# Reshaping a nanobody against a DUF2057 protein

Our target is a DUF2057 domain-containing protein from Pseudomonadota.

Target sequence: MLIQQEAQVRLLSISRWVIQCCIAAVVAGAAATGHAGTDPSGQVLVFDIVGGQRPRSADGPLLVLSATGQISVRPPRPGDARITVQLSPAESAALLDAVVTQYGAFDIDGAAIDDALSRAGDGRLRIADASTTSLTLTLDDRHHAVSVTALPQQARRHPEIVPLQRFFRLAGYLQARAAALTAHPHTSAAPD

Starting nanobody, numbered sequentially: QVQLVESGGGLVQPGGRLRLSCAASGFPFKYSAMQWYRQSPGTERELVAAIGALDGRTDYGDSVKGRFTISRDNAKTTVYLEMNSLKPEDTATYYCSAKAFTARYWGRGTQVTVSS

This is the structural model for those sequences.
Amino acid sequence: MLIQQEAQVRLLSISRWVIQCCIAAVVAGAAATGHAGTDPSGQVLVFDIVGGQRPRSADGPLLVLSATGQISVRPPRPGDARITVQLSPAESAALLDAVVTQYGAFDIDGAAIDDALSRAGDGRLRIADASTTSLTLTLDDRHHAVSVTALPQQARRHPEIVPLQRFFRLAGYLQARAAALTAHPHTSAAPD
Amino acid sequence: QVQLVESGGGLVQPGGRLRLSCAASGFPFKYSAMQWYRQSPGTERELVAAIGALDGRTDYGDSVKGRFTISRDNAKTTVYLEMNSLKPEDTATYYCSAKAFTARYWGRGTQVTVSS
């Protein structure tokens, strides 16, 4: 019954084992890293909002800051190219100051939010077509991830849950930064 | 582009002191862990000292603990290594290293020679 040592019994049928092993190997490879997607350029900050009816966005995460200081954001119109800007060291530091120091991102505990929502009786709240807001932060060999479904609705319902409110404000900040970059990309001054 | 430029090396007598500096540019220094490594001819590069970005925690190799002090100045984007009570076995090329996010960068090194 607690049979998750099924690795020892999956040698019972070669043909079934090979098919399941190929599928499991692909999934296990993706899951073994602990990251939802790839980390090809040392992503430092990944912020995303994906809806329940929206398939995985082909446009990538809403905002990504890489180790080189490159920031990329999802365009407002689906299918447009991502907007990519090279931040200066000072600009990268200012963004990270806001996320880490002003909003205390490393102190926003997703499990504590889940516990608080459960104690308030909303841990099983079903909201149709709810989006999921997620943040991944990787600095100084430290990895932090927070994910909350129906974040705006849950924040409105539970002003007493401090880490939830903090995550909601941080998400608002990052959405505003992404919107500003889509309106005024700064990769180079366009000639008149 | 990332640059790490070490300075302050030289020749010093046993029991003496030196202060190494590493001027950094091209990355968000405040959020990067910084380290000093050293290498003598015929040996592997070894960690001498490290300082964290977020909590400022320091760590030292056993052979230098109590004699060396790592520090950082975020306004000057510079990391320092204060070396006291120097011994002949401290003779090595000293390298500044930065862990910027998930990537590691190296300076070209500065020579420290401890000899009578």

Every structure and binding verdict here comes from prediction rather than measurement.

## F27R, Y31F and A53M

Following F27R and Y31F in the binder's CDR1 and A53M in CDR2, the predicted complex is less stable. Neither version docks convincingly, so contacts cannot tell us why. The start remains our reference, the best design so far.

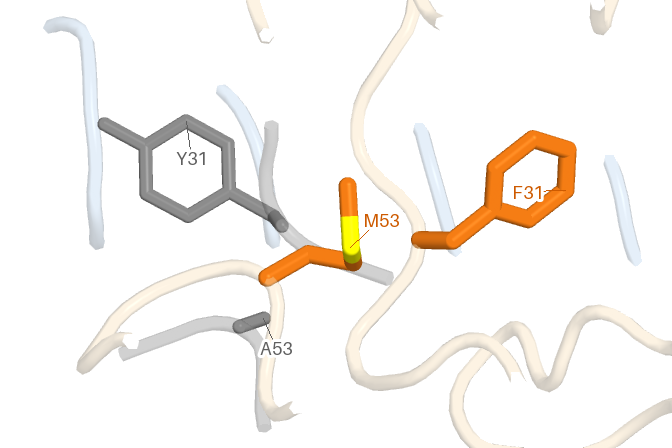
Y31F and A53M, with no target residue near enough to draw; close-ups show old side chains gray, new ones orange and target residues blue. Only one of the repeated predictions is pictured each time, with dashes for its possible hydrogen bonds; the text counts only contacts that most of the models share.

## T102R

Binding-wise, the T102R variant is predicted to be impaired. This puts a long, positive side chain in CDR3, but the pose remains uncertain, and we drop it.

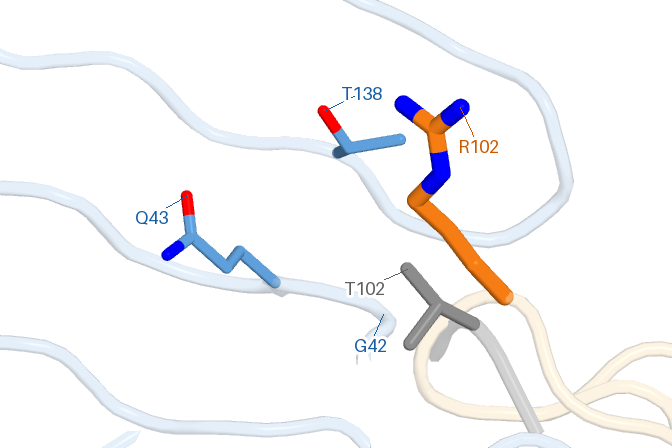
T102R with target G42, Q43 and T138.

## Y31R, L54P and F101L

Per the model, binding after Y31R, L54P and F101L moves downward. Each CDR receives a replacement, yet no reliable interface emerges.

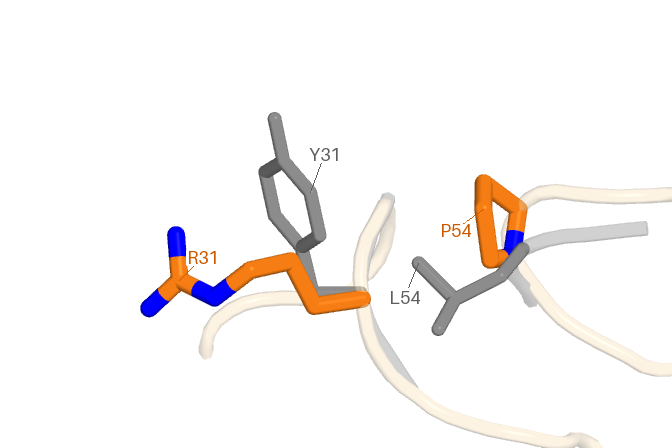
Y31R and L54P, with no target residue near enough to draw.

## Y31W, L54K and T102S

In silico, Y31W, L54K and T102S should lower affinity. A larger ring, a new charge and a smaller polar side chain leave the docking unresolved.

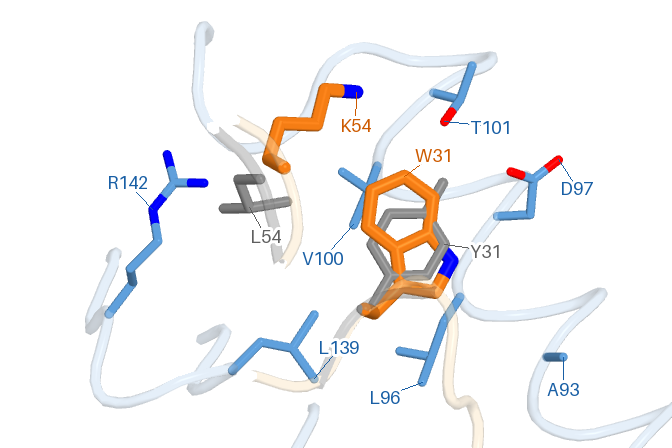
Y31W and L54K with target residues including D97, V100 and L139.

## P28G, L54F and K99S

With P28G, L54F and K99S installed, we expect an inferior binder. Again we have no trustworthy pose to interpret, so the start stays as the reference.

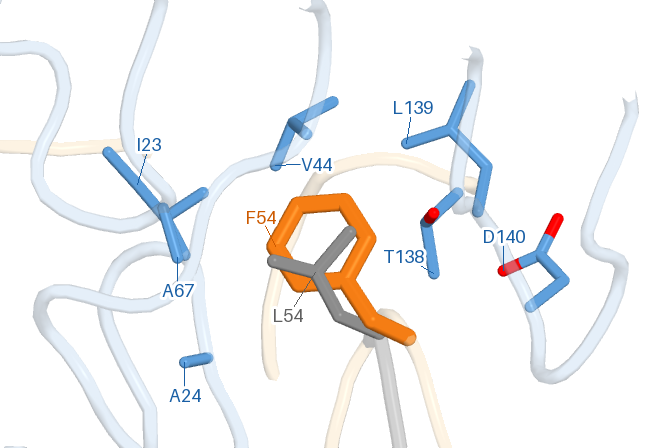
L54F with target residues including V44, A67 and L139.

## G52F

Now take G52F, in CDR2: predicted affinity increases greatly. A credible pose appears, with the new ring against target D140 and D141. Glycine has no side chain to offer, so phenylalanine plausibly supplies a surface for this loop to rest on. This trial isolates the replacement, and it becomes our reference.

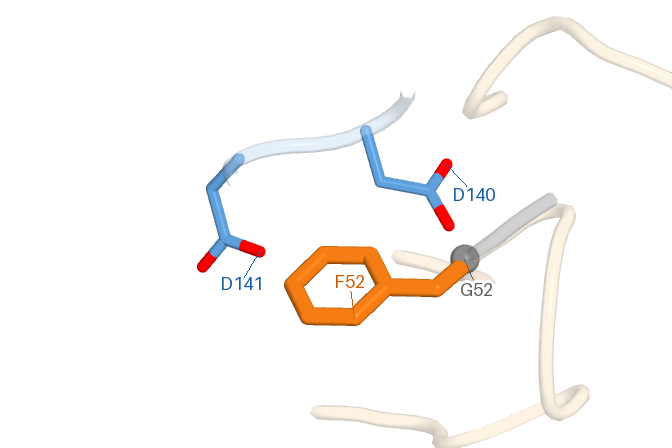
G52F with target D140 and D141.

## D59Y, A100L and F101V

Following D59Y, A100L and F101V, the modelled complex is far more stable. The binder adopts a different pose. In CDR3, L100 lies against target A67, as alanine did. V101 keeps phenylalanine's contact with target T138 and adds G42 and V44, suggesting that a compact side chain fits well here. Position 59, in CDR2, makes no consistent contact either way. We cannot divide the credit, and all three carry forward.

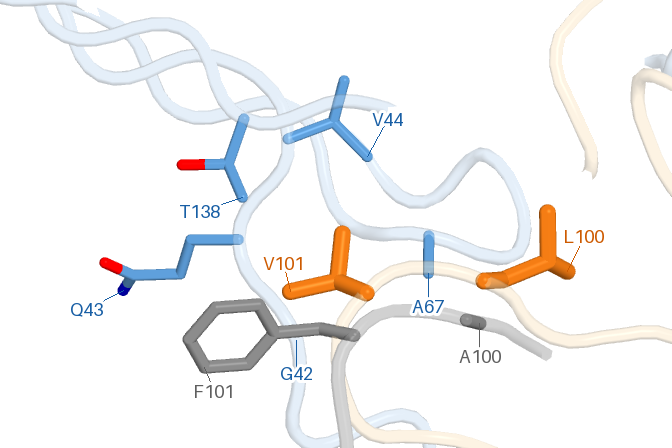
F101V and A100L with target G42, Q43, V44, A67 and T138.

## S32F, A103V and R104Q

Binding-wise, the S32F, A103V and R104Q variant is computed to be improved. In CDR3, V103 rests on target A67 and T68, where alanine made no lasting contact, while Q104 gives up arginine's faint touch on target E6. In CDR1, F32 now grazes target A67. The pose shifts, bringing binder L100 onto target L139. Added nonpolar packing may explain the gain, and this combination becomes the reference.

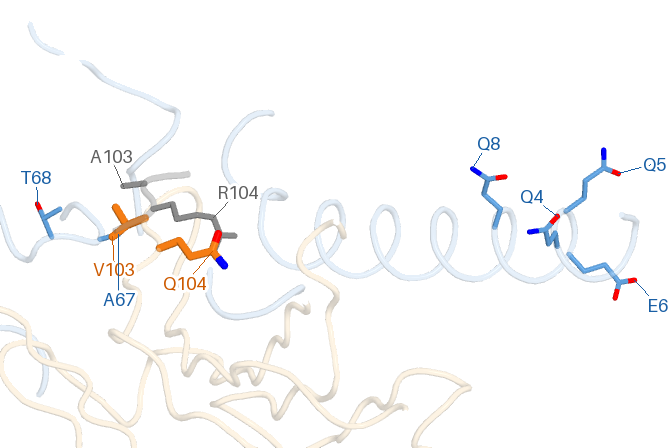
A103V and R104Q with target residues including E6, A67 and T68.

## G26Q, R57W and K99R

Per the model, binding after G26Q, R57W and K99R moves downward. In CDR2, position 57 trades its salt bridge with target D141 for packing on R10 and I14. Binder R99 and A50 newly meet target W17, and position 26 still just brushes target P89. Meanwhile, binder F52 slips off D141. The new contacts apparently do not repay those losses, so we keep the reference.

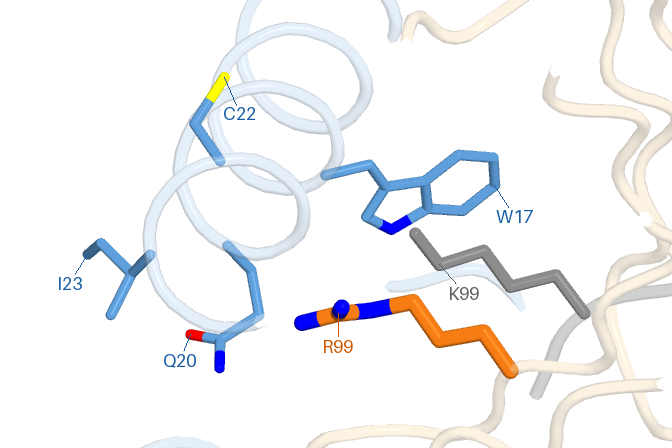
K99R with target W17, Q20, C22 and I23.

## F52G, Y59D and L100A

In silico, F52G, Y59D and L100A should lower affinity sharply. These restore starting residues. G52 loses target D141 and scarcely reaches D140. A100 loses target V44 and L139 and only skims A67. Binder D59 does gain target W17, and F32 settles onto A67, but stripping side-chain bulk from both loops probably costs more.

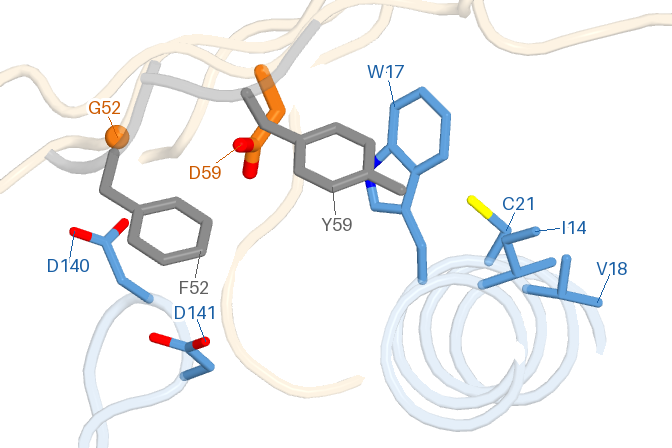
F52G and Y59D with target residues including W17, D140 and D141.

## Q35L, F52D and L54Y

With Q35L, F52D and L54Y installed, we expect a much inferior binder. Look at position 52: it loses target D141 and places a negative charge beside target D140, so repulsion is a likely contributor. Y54 keeps leucine's packing on target F106 and L139 and the backbone hydrogen bond to D140, adding V100 and R142. Position 35 stays without a regular partner. The reference stands.

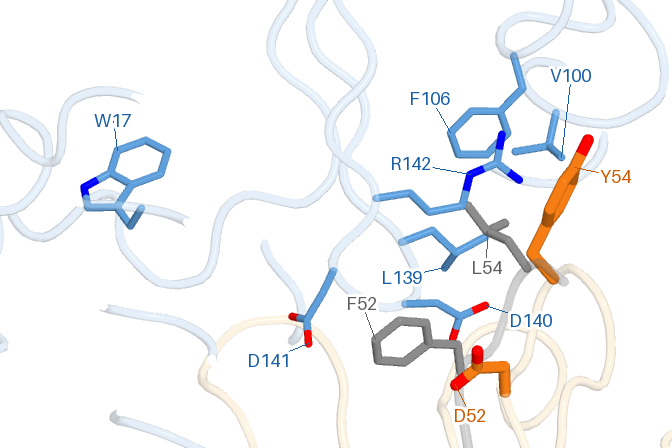
L54Y and F52D with target residues including F106, L139, D140 and D141.

## A33V

For A33V, in CDR1, predicted affinity roughly matches the reference. Valine turns a glancing touch on target D140 into packing, with a shift in pose. Extra contact brings no clear benefit, and we keep alanine.

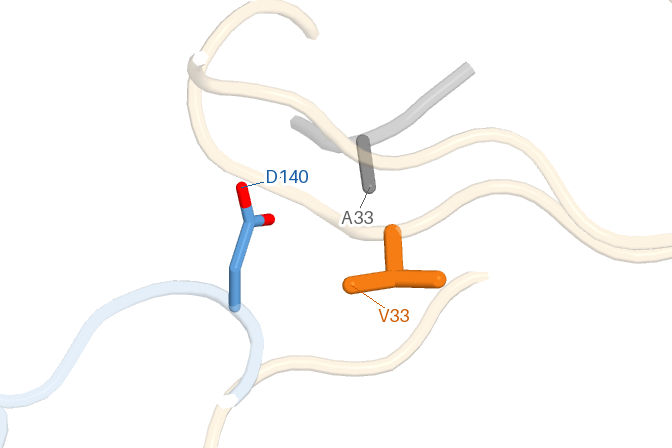
A33V with target D140.

## L54F, L100P and V101I

Following L54F, L100P and V101I, the predicted complex is far less stable. F54 and I101 retain their partners and add others, including target R142 and Q43 respectively. P100, however, keeps only target A67, losing V44 and L139, and proline also constrains the backbone. As the pose shifts, binder P28 leaves target P89 and Y31 leaves A93, although Y31 gains a backbone hydrogen bond with D140 and F32 gains packing. The lost packing may dominate; none of this carries forward.

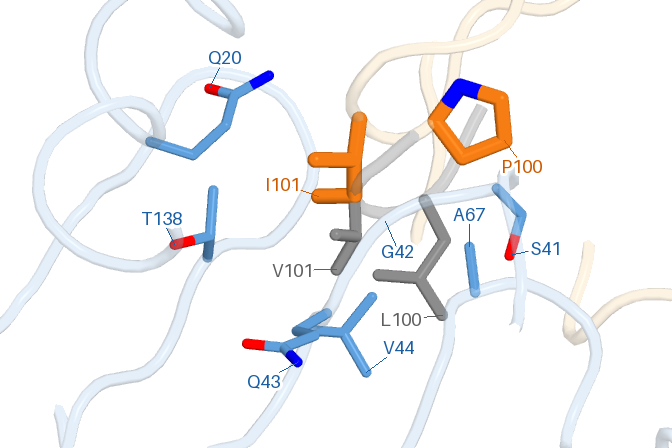
V101I and L100P with target residues including Q43, V44, A67 and T138.

## F32L, R57H and L100I

Binding-wise, the F32L, R57H and L100I variant is predicted to be severely impaired. H57 loses the salt bridge to target D141, and L32 no longer brushes target A67. I100 holds A67 but loses target V44 and L139, while binder Y31 leaves target A93. Isoleucine is leucine's size but branches nearer the backbone, so shape may matter, though this trial cannot separate that from the lost charge.

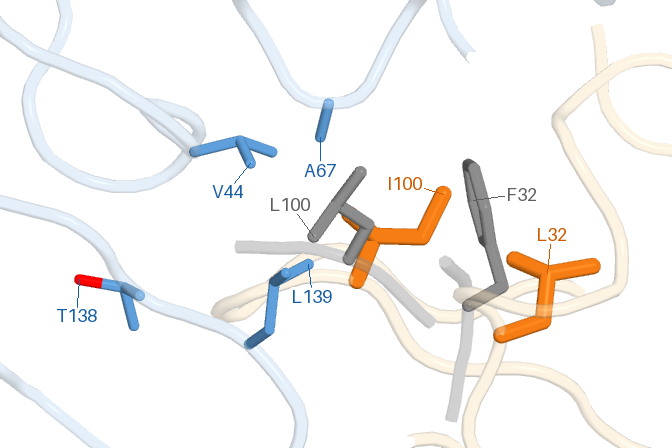
L100I and F32L with target V44, A67, T138 and L139.

## A53Y, V101H and V103L

Per the model, binding after A53Y, V101H and V103L moves steeply downward. Y53 keeps the backbone hydrogen bond to target D140 and adds packing on V100 and L139. H101 adds target V44, and L103 retains A67 and T68. Binder F52 loses target D141 as the pose moves. The contacts hardly explain so large a drop; perhaps the bulkier side chains crowd the interface. We keep the reference.

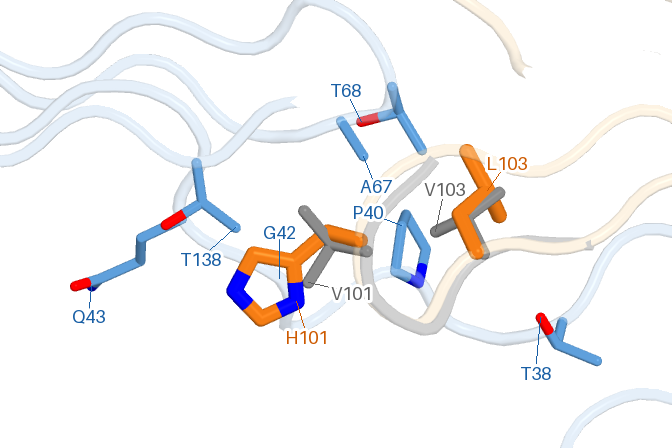
V101H and V103L with target residues including G42, A67, T68 and T138.

## Q35W

In silico, Q35W should leave affinity about where it is. The pose shifts, but neither side chain engages the target consistently, and we keep glutamine.

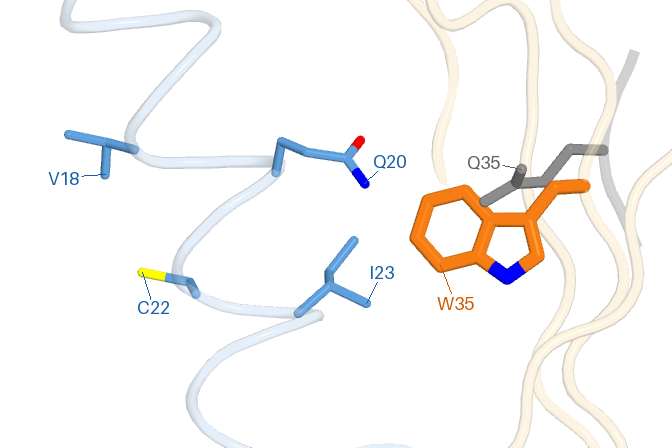
Q35W with target V18, Q20, C22 and I23.

## What this target asks of a binder

The best design carries S32F, G52F, D59Y, A100L, F101V, A103V and R104Q. It has a confidently modelled interface and is predicted to bind far better than the start.

Final sequence: QVQLVESGGGLVQPGGRLRLSCAASGFPFKYFAMQWYRQSPGTERELVAAIFALDGRTYYGDSVKGRFTISRDNAKTTVYLEMNSLKPEDTATYYCSAKLVTVQYWGRGTQVTVSS

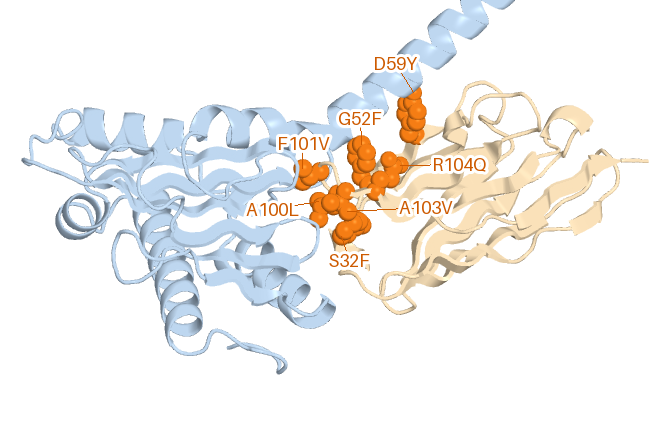
The final complex, with the target pale blue, the binder pale orange and side chains that differ from the start as orange spheres.

In CDR2, the predictions favor an aromatic F52 against target D140 and D141, the only gain traced to a single replacement, and a positive R57 paired with D141. Binder A53 and L54 hydrogen-bond through their backbones to D140, with L54 also resting on target F106 and L139.

In CDR3, they favor aliphatic side chains: L100 reaching target V44, A67 and L139, V101 on G42 and T138, and V103 on A67 and T68.

In CDR1, the favored design keeps its original residues along a helical stretch of the target. P28 lies on P89, S92 and A93, and K30 forms a salt bridge with D97. Y31 hydrogen-bonds to D97 while its ring packs on nonpolar neighbors, including target L96 and V100.

The predictions disfavor combinations that put glycine or aspartate at binder position 52, remove R57, replace L100, or enlarge positions 53, 101 and 103 together. Those warnings come from grouped replacements, so individual blame stays uncertain. Added contacts alone do not ensure better predicted binding.